How can an antibody grip a surface where arginine and lysine side chains are interspersed with hydrophobic patches and exposed backbone? Charges need partners, and any polar group that gives up water needs a replacement hydrogen bond. The target here is the bacterial small ribosomal subunit protein bS16, and the binder is an antibody Fv.

Target: MAVRIRFARHGRKKSPFYRLVVADSRSPRDGKFIELIGTYNPMTDPAELKVNEERALYWLKQGATPSDTARAVLKKTGVWEKFEAEKA

Starting binder: VH: QVQLVQSGAEMKKPGSSVKVSCKASGGSVGDFKTDWVRQAPGQGLEWMGGIFPIFDLLKYAEKFQGRLTITADRATNTAYMELSSLRFEDTAIYYCARSDGDDYSEIVFAYWGQGTLVTVSS VL: DIVMTQSPLSLPVTPGEPASISCRSNQSLQDRSGVSYLNWYLQRPGQSPQVLIYFVSYRLPGVPDRFSGSGSGTDFTLKISRVEAEDVGVYYCMQMTQYPYTFGPGTKVDIK

Predicted complex (target, then binder):
Amino acid sequence: MAVRIRFARHGRKKSPFYRLVVADSRSPRDGKFIELIGTYNPMTDPAELKVNEERALYWLKQGATPSDTARAVLKKTGVWEKFEAEKA
Amino acid sequence: QVQLVQSGAEMKKPGSSVKVSCKASGGSVGDFKTDWVRQAPGQGLEWMGGIFPIFDLLKYAEKFQGRLTITADRATNTAYMELSSLRFEDTAIYYCARSDGDDYSEIVFAYWGQGTLVTVSS
Amino acid sequence: DIVMTQSPLSLPVTPGEPASISCRSNQSLQDRSGVSYLNWYLQRPGQSPQVLIYFVSYRLPGVPDRFSGSGSGTDFTLKISRVEAEDVGVYYCMQMTQYPYTFGPGTKVDIK
Repeated sequence: MAVRIRFARHGRKKSPFYRLVVADSRSPRDGKFIELIGTYNPMTDPAELKVNEERALYWLKQGATPSDTARAVLKKTGVWEKFEAEKA
Repeated sequence: QVQLVQSGAEMKKPGSSVKVSCKASGGSVGDFKTDWVRQAPGQGLEWMGGIFPIFDLLKYAEKFQGRLTITADRATNTAYMELSSLRFEDTAIYYCARSDGDDYSEIVFAYWGQGTLVTVSS
Repeated sequence: DIVMTQSPLSLPVTPGEPASISCRSNQSLQDRSGVSYLNWYLQRPGQSPQVLIYFVSYRLPGVPDRFSGSGSGTDFTLKISRVEAEDVGVYYCMQMTQYPYTFGPGTKVDIK
């Protein structure tokens, strides 16, 4: 299964709230996702970012490809560095 | 439907700068990735860079590094590109584009501005 | 940088006939899961580009099914099963696998 780790916009037009999700790369049309692995609320100060490290590492090890924004977030939280260190 | 409206054509001299604006008909400029693509007369498309403000994502093609500045202004809900030290080969149509929508986020340029002709001549 | 090439650069067609456009990259466009980040755009005369196909083969809503994409890795094809007058323009393939994003040189489809 080809999967991406990406943000999905959840909030309203003036109050954005993002979910960090694992989704099938081939079917973005439905907006469906396989698993919620984090949230990003840019409206707080500081911005609130939550990532489930264990689930993110699991999907990265299964070959999921993060989008540019997801990769930036995974690097900011240290998950990407941990994934790279554990890769054989 | 999202409309991207760009500022008008510009005539510039070599060595000067140009600033092109791109305004969307809806949504906050901070909540969308905006990319800039140019097209020299009779030639193909060239990606220049892009910005996604709420994710602090800002990328430039290396050939424009040092001359290109991409910004977004929430007060005017407008994205901008500024290209300095203009040369004759910078004569082109400059487009803004957005990868918008939940289903196509970051993977396509779904919406394009009408283009802004910048002519560099002495 | 990933260099994209297209063949042919000029493609005169008769309406009702098929057309085929080749796109090649000098590096694999596949991500870690085997998905190629290859999109196709059409620029009609005097217009801004518009996206037709993403991820090699997926049509955007509203794109006619006479357009189909195929390929993987480094070799990709866009086919038009029956060319119509409105299909005239320049077709660009584009990679989004890595920065800087790059386009092919374009294939001009025109009526004979």

All structures and changes in binding described here are predicted by computation, not measured. Numbering runs sequentially along each chain. Binder residues are marked heavy-chain or light-chain; all others are the target's. Each variant is built on and compared with the template, the best design so far.

## Variant 1

Problem: Heavy-chain Asp103 (CDR-H3) touches Pro28, Arg29 and Gly31, while light-chain Arg32 (CDR-L1) hydrogen-bonds to the Leu60 and Ala64 backbone. A colleague expects Asp103→Ser with Arg32→Ser to bind more poorly. Is that so?

Solution: Yes, predicted binding is weaker. No reliable pose emerges; serine probably lacks the reach and charge to replace one or both.

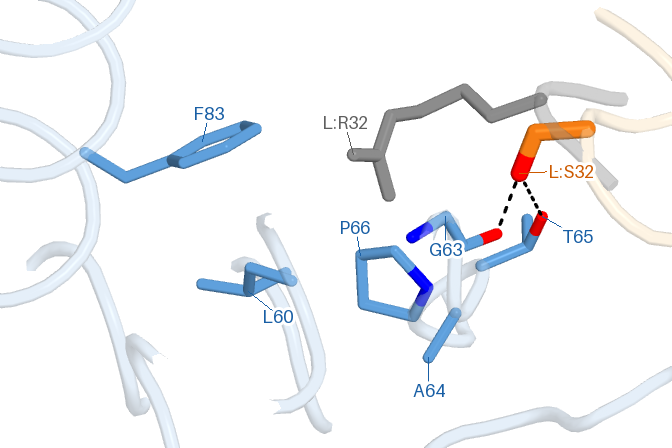
Light-chain Arg32→Ser near Leu60, Ala64 and Phe83, with the old side chain gray, the new orange and target residues blue. Only one of the repeated predictions is pictured each time, with dashes for its possible hydrogen bonds; the discussion ignores those that don't recur across predictions.

## Variant 2

Problem: Heavy-chain Glu106 (CDR-H3) hydrogen-bonds to Ser67 and Thr69; light-chain Tyr54 (framework) rests against Pro28. Do Glu106→Leu and Tyr54→Phe make a stronger or weaker candidate?

Solution: Much weaker, by prediction, with no dependable structure. Leucine cannot accept those hydrogen bonds, which may outweigh removing a negative charge near Asp68.

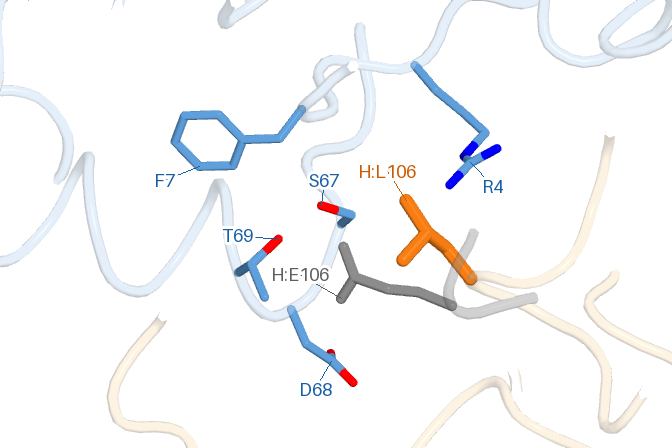
Heavy-chain Glu106→Leu overlaid near Ser67, Asp68 and Thr69.

## Variant 3

Problem: Heavy-chain Gly26→His alters a residue grazing Lys13, and Phe55→Tyr (CDR-H2) a ring nestled among Phe7, Tyr18, Tyr40 and Thr69. Light-chain Tyr54→Pro and Tyr58→Phe alter contacts with Pro28 and Arg26, respectively. Is association disrupted?

Solution: Yes, severely in the model, which finds no settled pose. A hydroxyl may suit the largely hydrophobic pocket poorly, or proline may distort the framework.

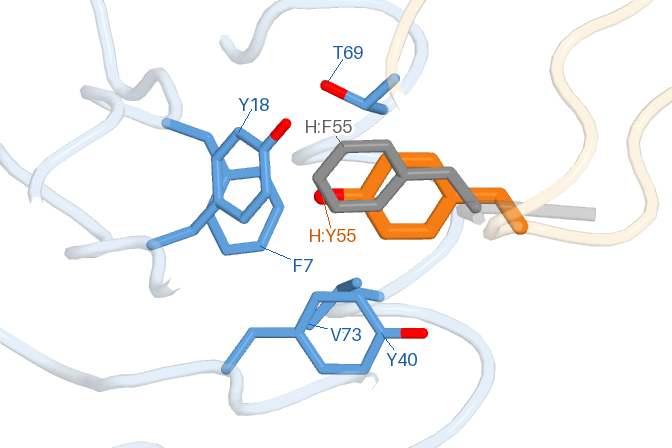
Heavy-chain Phe55→Tyr overlaid near Phe7, Tyr18 and Tyr40.

## Variant 4

Problem: Heavy-chain Asp103 lies against Arg29 and Ile107 skims Arg4; light-chain Phe55 (CDR-L2) covers Arg4 and Ser25. Suppose they become Asp103→Val, Ile107→Trp and Phe55→Lys. What happens to binding?

Solution: Predicted binding falls steeply, leaving the geometry uncertain. Removing an acid and adding lysine plausibly both work against an arginine-rich surface.

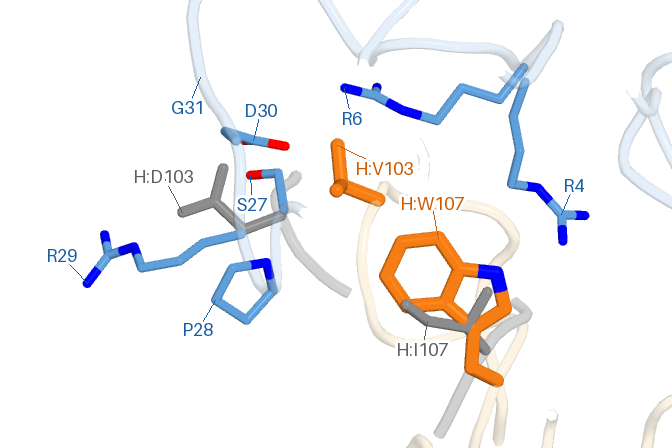
Heavy-chain Asp103→Val and Ile107→Trp near Arg4, Pro28 and Arg29.

## Variant 5

Problem: Heavy-chain Phe55→Asn changes the pocket ring and Ile107→Leu the slight Arg4 contact. Light-chain Arg32→Lys changes the backbone-binding residue and Tyr101→Gly (CDR-L3) a hydrogen-bond partner of Asp68. Is a colleague right to expect poorer binding?

Solution: Yes, far poorer is predicted. Without a trustworthy pose the cause is unclear, though two contacting rings vanish and lysine offers fewer hydrogen bonds than arginine.

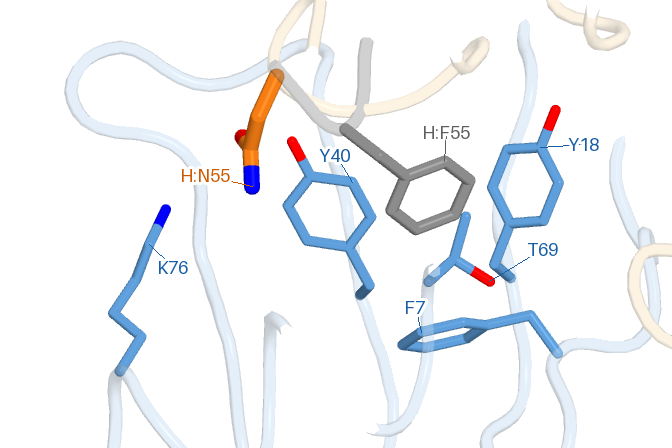
Heavy-chain Phe55→Asn overlaid near Phe7, Tyr18 and Tyr40.

## Variant 6

Problem: Light-chain Asp31 hydrogen-bonds to Thr65, and neighboring Arg32 reaches the Leu60 and Ala64 backbone beside Phe83. Do Asp31→Gln and Arg32→Trp strengthen or weaken the candidate?

Solution: They are predicted to weaken it greatly, and its placement is unresolved. Tryptophan probably cannot reproduce arginine's spread of hydrogen-bond donors.

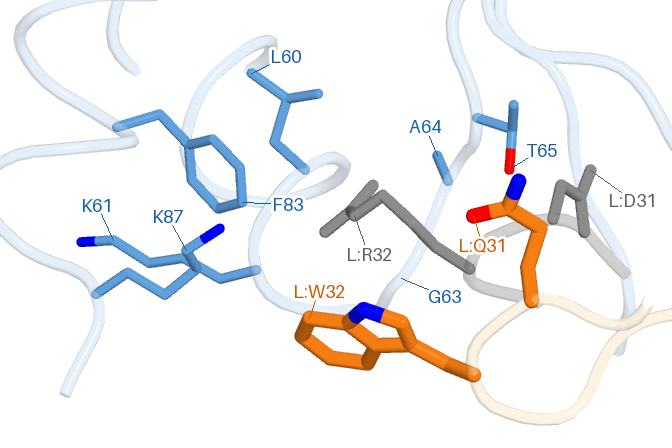
Light-chain Arg32→Trp and Asp31→Gln overlaid near Leu60, Thr65 and Phe83.

## Variant 7

Problem: Heavy-chain Phe55→Tyr and Asp103→Val, at the aromatic pocket and Arg29, join light-chain Tyr101→Pro, at Asp68. Does this disrupt association?

Solution: Yes, heavily, according to a prediction that yields no firm pose. Three separate contact sites change, so any could be responsible.

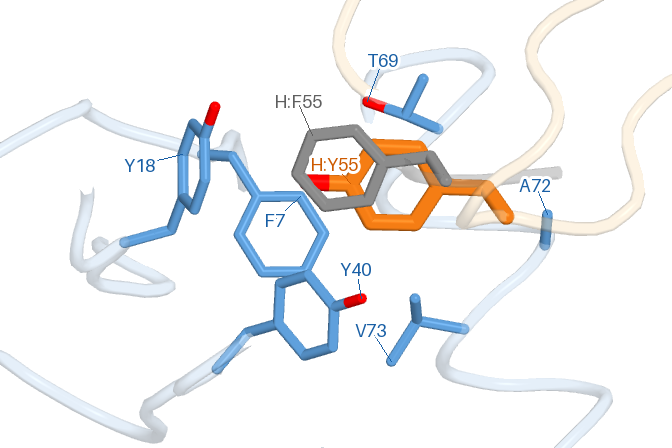
Heavy-chain Phe55→Tyr near Phe7, Tyr40 and Val73.

## Variant 8

Problem: In heavy-chain CDR-H3, Gly101 makes no lasting contact and Ser105 brushes Arg4. Light-chain Tyr58 (CDR-L2) lies against Arg26 and bonds to its backbone. What follows from Gly101→Pro, Ser105→His and Tyr58→Met?

Solution: Predicted binding increases, and this becomes the template. Heavy-chain His105 fits against Arg4, Arg6 and Ser25, hydrogen-bonding to all three and Ser27, while heavy-chain Asp103 gains a salt bridge to Arg29. Methionine keeps only the Arg26 packing. Proline hardly meets the target but may stiffen the loop; the contributions cannot be separated.

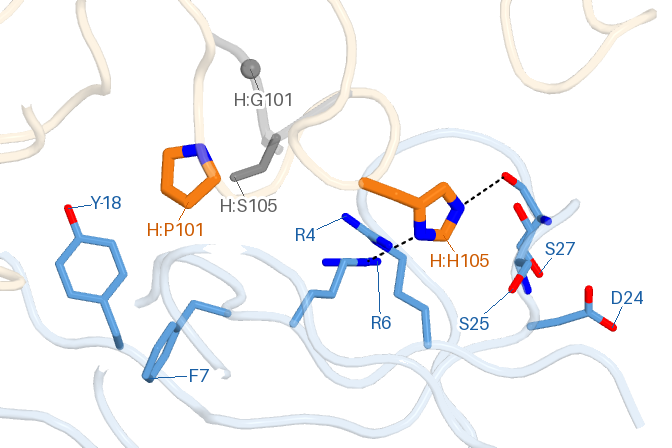
Heavy-chain Ser105→His and Gly101→Pro overlaid near Arg4, Arg6 and Ser25.

## Variant 9

Problem: Heavy-chain Asp102 touches Ala8 and Asp30, Asp103 pairs with Arg29, and His105 engages Arg4 and Arg6. A colleague predicts poorer binding for Asp102→Ser, Asp103→Pro and His105→Gly. Does the model agree?

Solution: Yes, by a wide margin, and no clear pose survives. CDR-H3 loses two acids and probably changes shape.

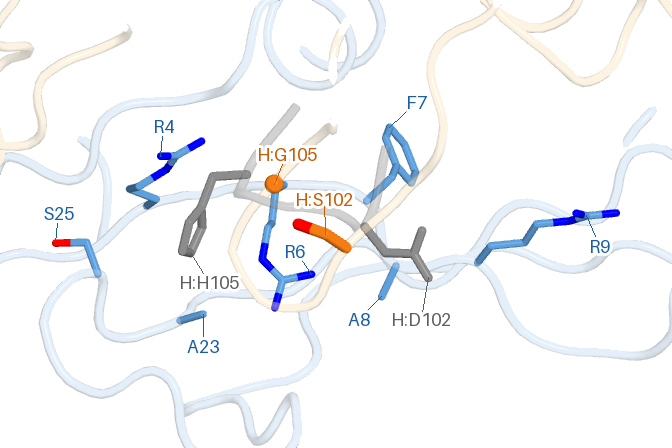
Heavy-chain His105→Gly and Asp102→Ser near Arg4, Arg6 and Ala8.

## Variant 10

Problem: Light-chain Ser33 grazes the target's N-terminus, Tyr37 hydrogen-bonds to Arg4, and Tyr99 to Asp68. Is the Ser33→Leu, Tyr37→Arg, Tyr99→Phe variant stronger or weaker?

Solution: It is modelled as far weaker, with no credible arrangement. The new arginine may repel Arg4, and phenylalanine lacks a hydroxyl for Asp68.

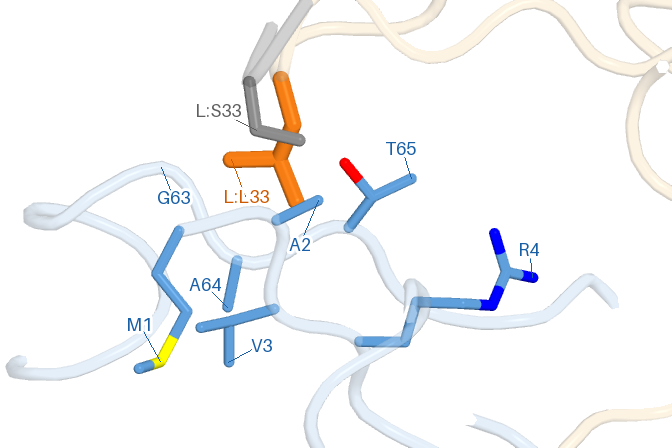
Light-chain Ser33→Leu near Met1, Ala2 and Gly63.

## Variant 11

Problem: Heavy-chain Phe55 occupies its pocket, now including Val73, and light-chain Val35 (CDR-L1) touches Ala2. Do Phe55→Trp and Val35→Ser disrupt association?

Solution: Yes, predicted association suffers badly and the pose is indeterminate. Tryptophan may be too large, although serine's effect is not isolated.

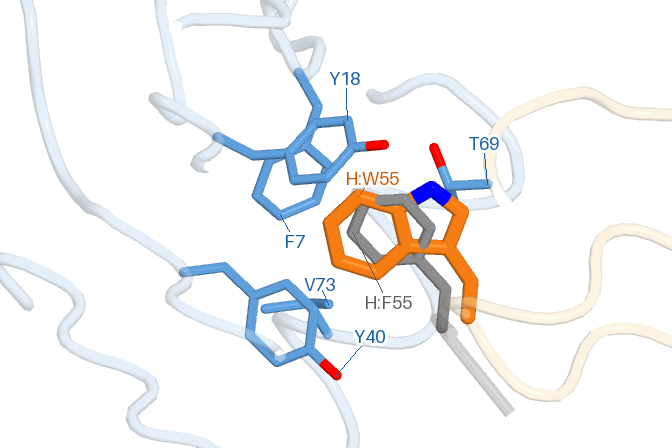
Heavy-chain Phe55→Trp near Phe7, Tyr18 and Val73.

## Variant 12

Problem: Heavy-chain Phe52→Tyr and Glu106→Gly alter residues contacting Thr69. Light-chain Asp31→Gly and Ser33→Arg alter those beside Thr65 and the N-terminus. How does binding respond?

Solution: Computed binding drops sharply, without a convincing complex. Deleting two hydrogen-bonding acids while adding positive charge likely mismatches this basic target.

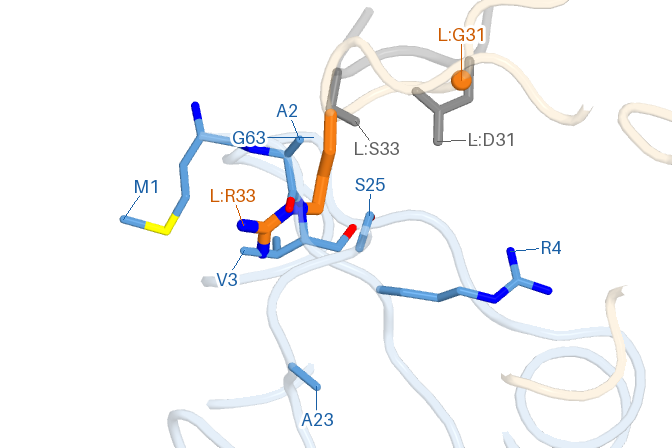
Light-chain Ser33→Arg and Asp31→Gly overlaid near Ala2, Arg4 and Gly63.

## Variant 13

Problem: Heavy-chain Asp56 pairs with Lys76; light-chain Tyr37, Phe55 and Tyr101 contact Arg4, Ser25 and Asp68, respectively. A colleague expects Asp56→Asn, Tyr37→Trp, Phe55→Val and Tyr101→Asp to bind more poorly. Do they?

Solution: Yes, much more poorly in the prediction. Tryptophan still rests on Arg4, but asparagine forfeits the salt bridge, and valine and aspartate lose touch, the latter perhaps repelled by Asp68. Heavy-chain His105 also releases Arg4.

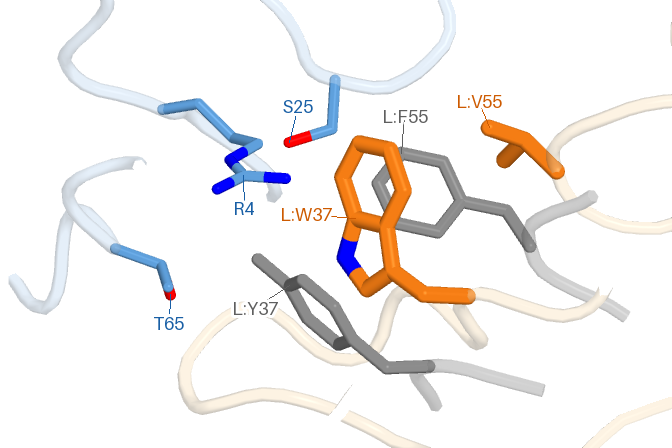
Light-chain Tyr37→Trp and Phe55→Val near Arg4, Ser25 and Thr65.

## Variant 14

Problem: Heavy-chain His105 bonds to Arg4, Arg6, Ser25 and Ser27; light-chain Tyr37 contacts Arg4 and Thr65. Do His105→Ser and Tyr37→Leu give a stronger or weaker candidate?

Solution: Neither; predicted binding is about equal, and the template stays. Both replacements make only glancing contact, but heavy-chain Asp102 gains an Arg29 salt bridge and an Arg9 backbone bond, possibly compensating. Neither original side chain appears indispensable.

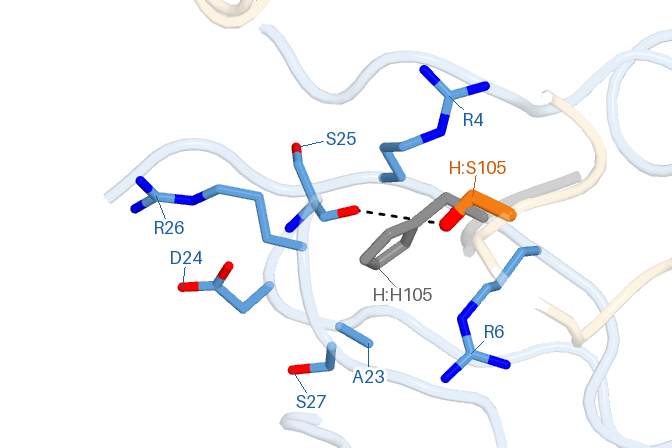
Heavy-chain His105→Ser near Arg4, Arg6 and Ser25.

## Variant 15

Problem: Heavy-chain Gly27 and Val29 (CDR-H1) make no steady contacts; light-chain Val35 touches Ala2, and Tyr37 bonds to Arg4. Do Gly27→Glu, Val29→Gln, Val35→Glu and Tyr37→Leu disrupt association?

Solution: No, predicted association improves, and all four enter the template. Heavy-chain Glu27 forms a salt bridge with Lys13, and Gln29 lies against Arg9 and Lys13. Light-chain Glu35 pairs with Arg26 and hydrogen-bonds to Ser25. Leucine only skims Arg4, which now pairs with light-chain Asp31. Better charge matching is the likely shared benefit.

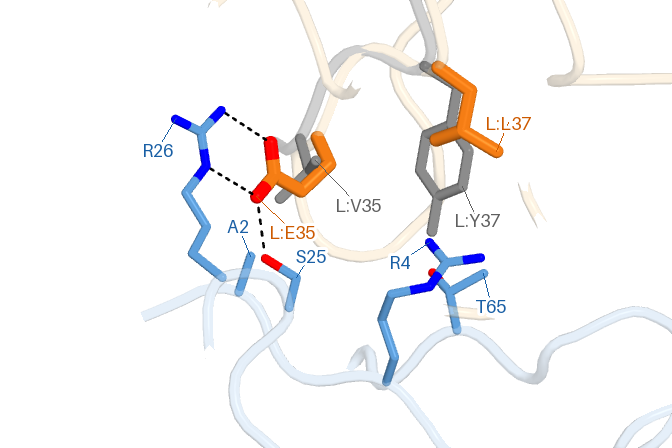
Light-chain Val35→Glu and Tyr37→Leu near Arg4, Ser25 and Arg26.

## Variant 16

Problem: Heavy-chain Gly30 has no regular partner, while heavy-chain Ile54 (CDR-H2) touches Tyr18 and Pro42 and bonds through its backbone to Tyr40. What do Gly30→Asn and Ile54→Leu do to binding?

Solution: Modelled binding rises, and both are carried forward. Asparagine reaches Lys14; leucine keeps Tyr40 and Pro42 but leaves Tyr18. Heavy-chain Asp31 regains its Arg9 salt bridge and Pro16 contact, suggesting that CDR-H1 seats better.

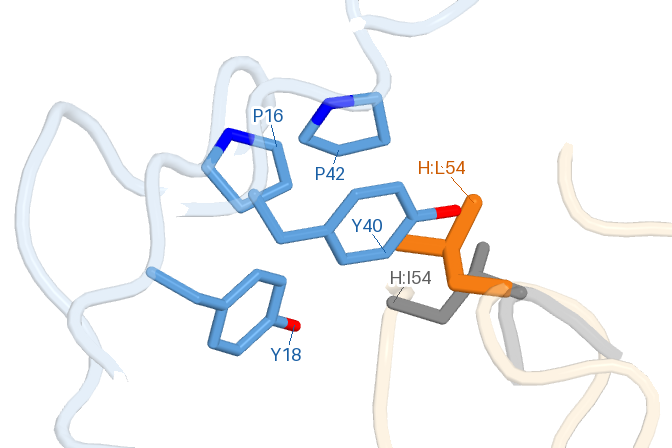
Heavy-chain Ile54→Leu near Tyr18, Tyr40 and Pro42.

## Variant 17

Problem: Heavy-chain Gln29 touches Arg9 and Lys13, Asn30 touches Lys14, and Phe55 fills the pocket; light-chain Arg32 holds the Leu60, Ala64 and Thr65 backbone. Is a colleague right that Gln29→Tyr, Asn30→Glu, Phe55→Tyr and Arg32→Ala bind more poorly?

Solution: Yes, the predicted loss is large. Heavy-chain Tyr29 adds a bond to the Lys13 backbone, but Glu30 finds no partner and Tyr55 retains only Val73. Alanine forms none of arginine's bonds, and the Arg29 salt bridge disappears. Loosening several anchors probably outweighs the gain.

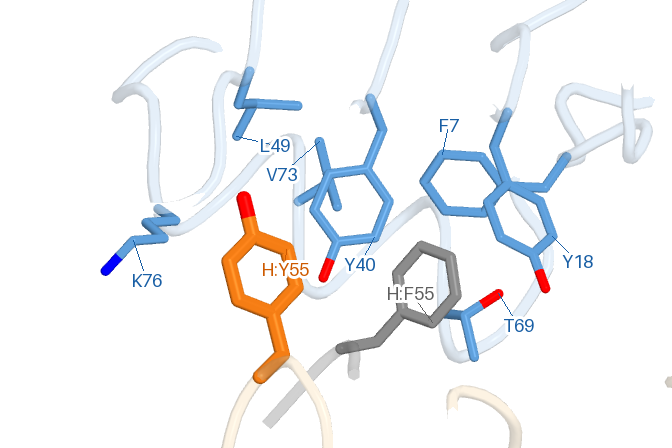
Heavy-chain Phe55→Tyr near Phe7, Tyr40 and Val73.

## Variant 18

Problem: Heavy-chain Phe52, Asp56 and Asp102 contact Thr69, Lys76 and Arg9, respectively; light-chain Phe55 covers Arg4, Ser25 and Arg26. Do Phe52→Leu, Asp56→Glu, Asp102→Tyr and Phe55→Thr make a stronger or weaker candidate?

Solution: A far weaker one is predicted. Leucine keeps Thr69 and tyrosine spreads across Phe7, Arg9, Tyr18 and Arg29, but glutamate and threonine disengage. The pose shifts and heavy-chain Asp31 loses its Arg9 salt bridge, so the added bulk may displace useful contacts.

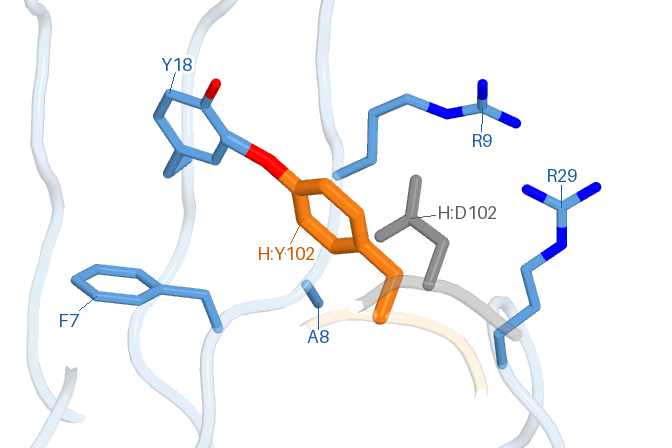
Heavy-chain Asp102→Tyr near Phe7, Arg9 and Arg29.

## What the target asks for

Variant 16 is the best design overall, combining the mutations of variants 8, 15 and 16. It has a confidently modelled interface and is predicted to bind far better than the starting antibody.

Final binder: VH: QVQLVQSGAEMKKPGSSVKVSCKASGESQNDFKTDWVRQAPGQGLEWMGGIFPLFDLLKYAEKFQGRLTITADRATNTAYMELSSLRFEDTAIYYCARSDPDDYHEIVFAYWGQGTLVTVSS VL: DIVMTQSPLSLPVTPGEPASISCRSNQSLQDRSGESLLNWYLQRPGQSPQVLIYFVSMRLPGVPDRFSGSGSGTDFTLKISRVEAEDVGVYYCMQMTQYPYTFGPGTKVDIK

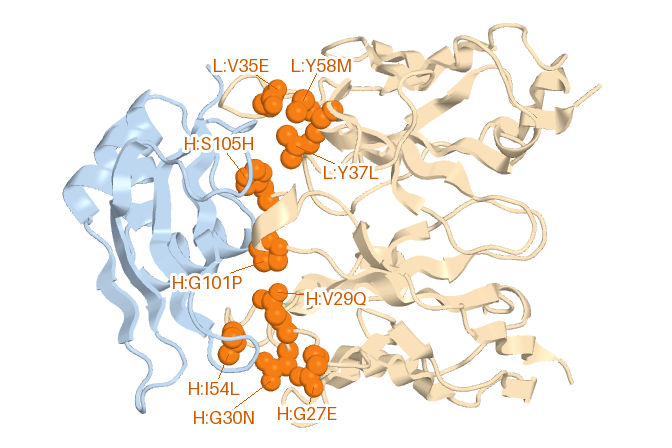
The final complex, with the target pale blue, the binder pale orange and side chains differing from the start as orange spheres.

Because mutations came in groups, advice on single positions is inference. The predictions favor acids facing the target's basic residues: heavy-chain Asp31 at Arg9, Asp56 at Lys76, Asp103 at Arg29 and Glu27 near Lys13, with light-chain Asp31 at Arg4 and Glu35 at Arg26.

They also favor phenylalanine at heavy-chain position 55, among Phe7, Tyr18, Tyr40 and Val73, and at light-chain position 55, across Arg4, Ser25 and Arg26. Polar anchors complete the interface: light-chain Arg32 on the backbone around Ala64, heavy-chain Glu106 on Ser67 and Thr69, and light-chain Tyr99 and Tyr101 on Asp68.

The modelled gains come with changes at lightly engaged positions, including heavy-chain 27, 29, 30 and 105 and light-chain 35. The predictions discourage adding positive charge near Arg4, stripping acids from CDR-H3, replacing light-chain Arg32, or altering the pocket phenylalanine, even by one hydroxyl.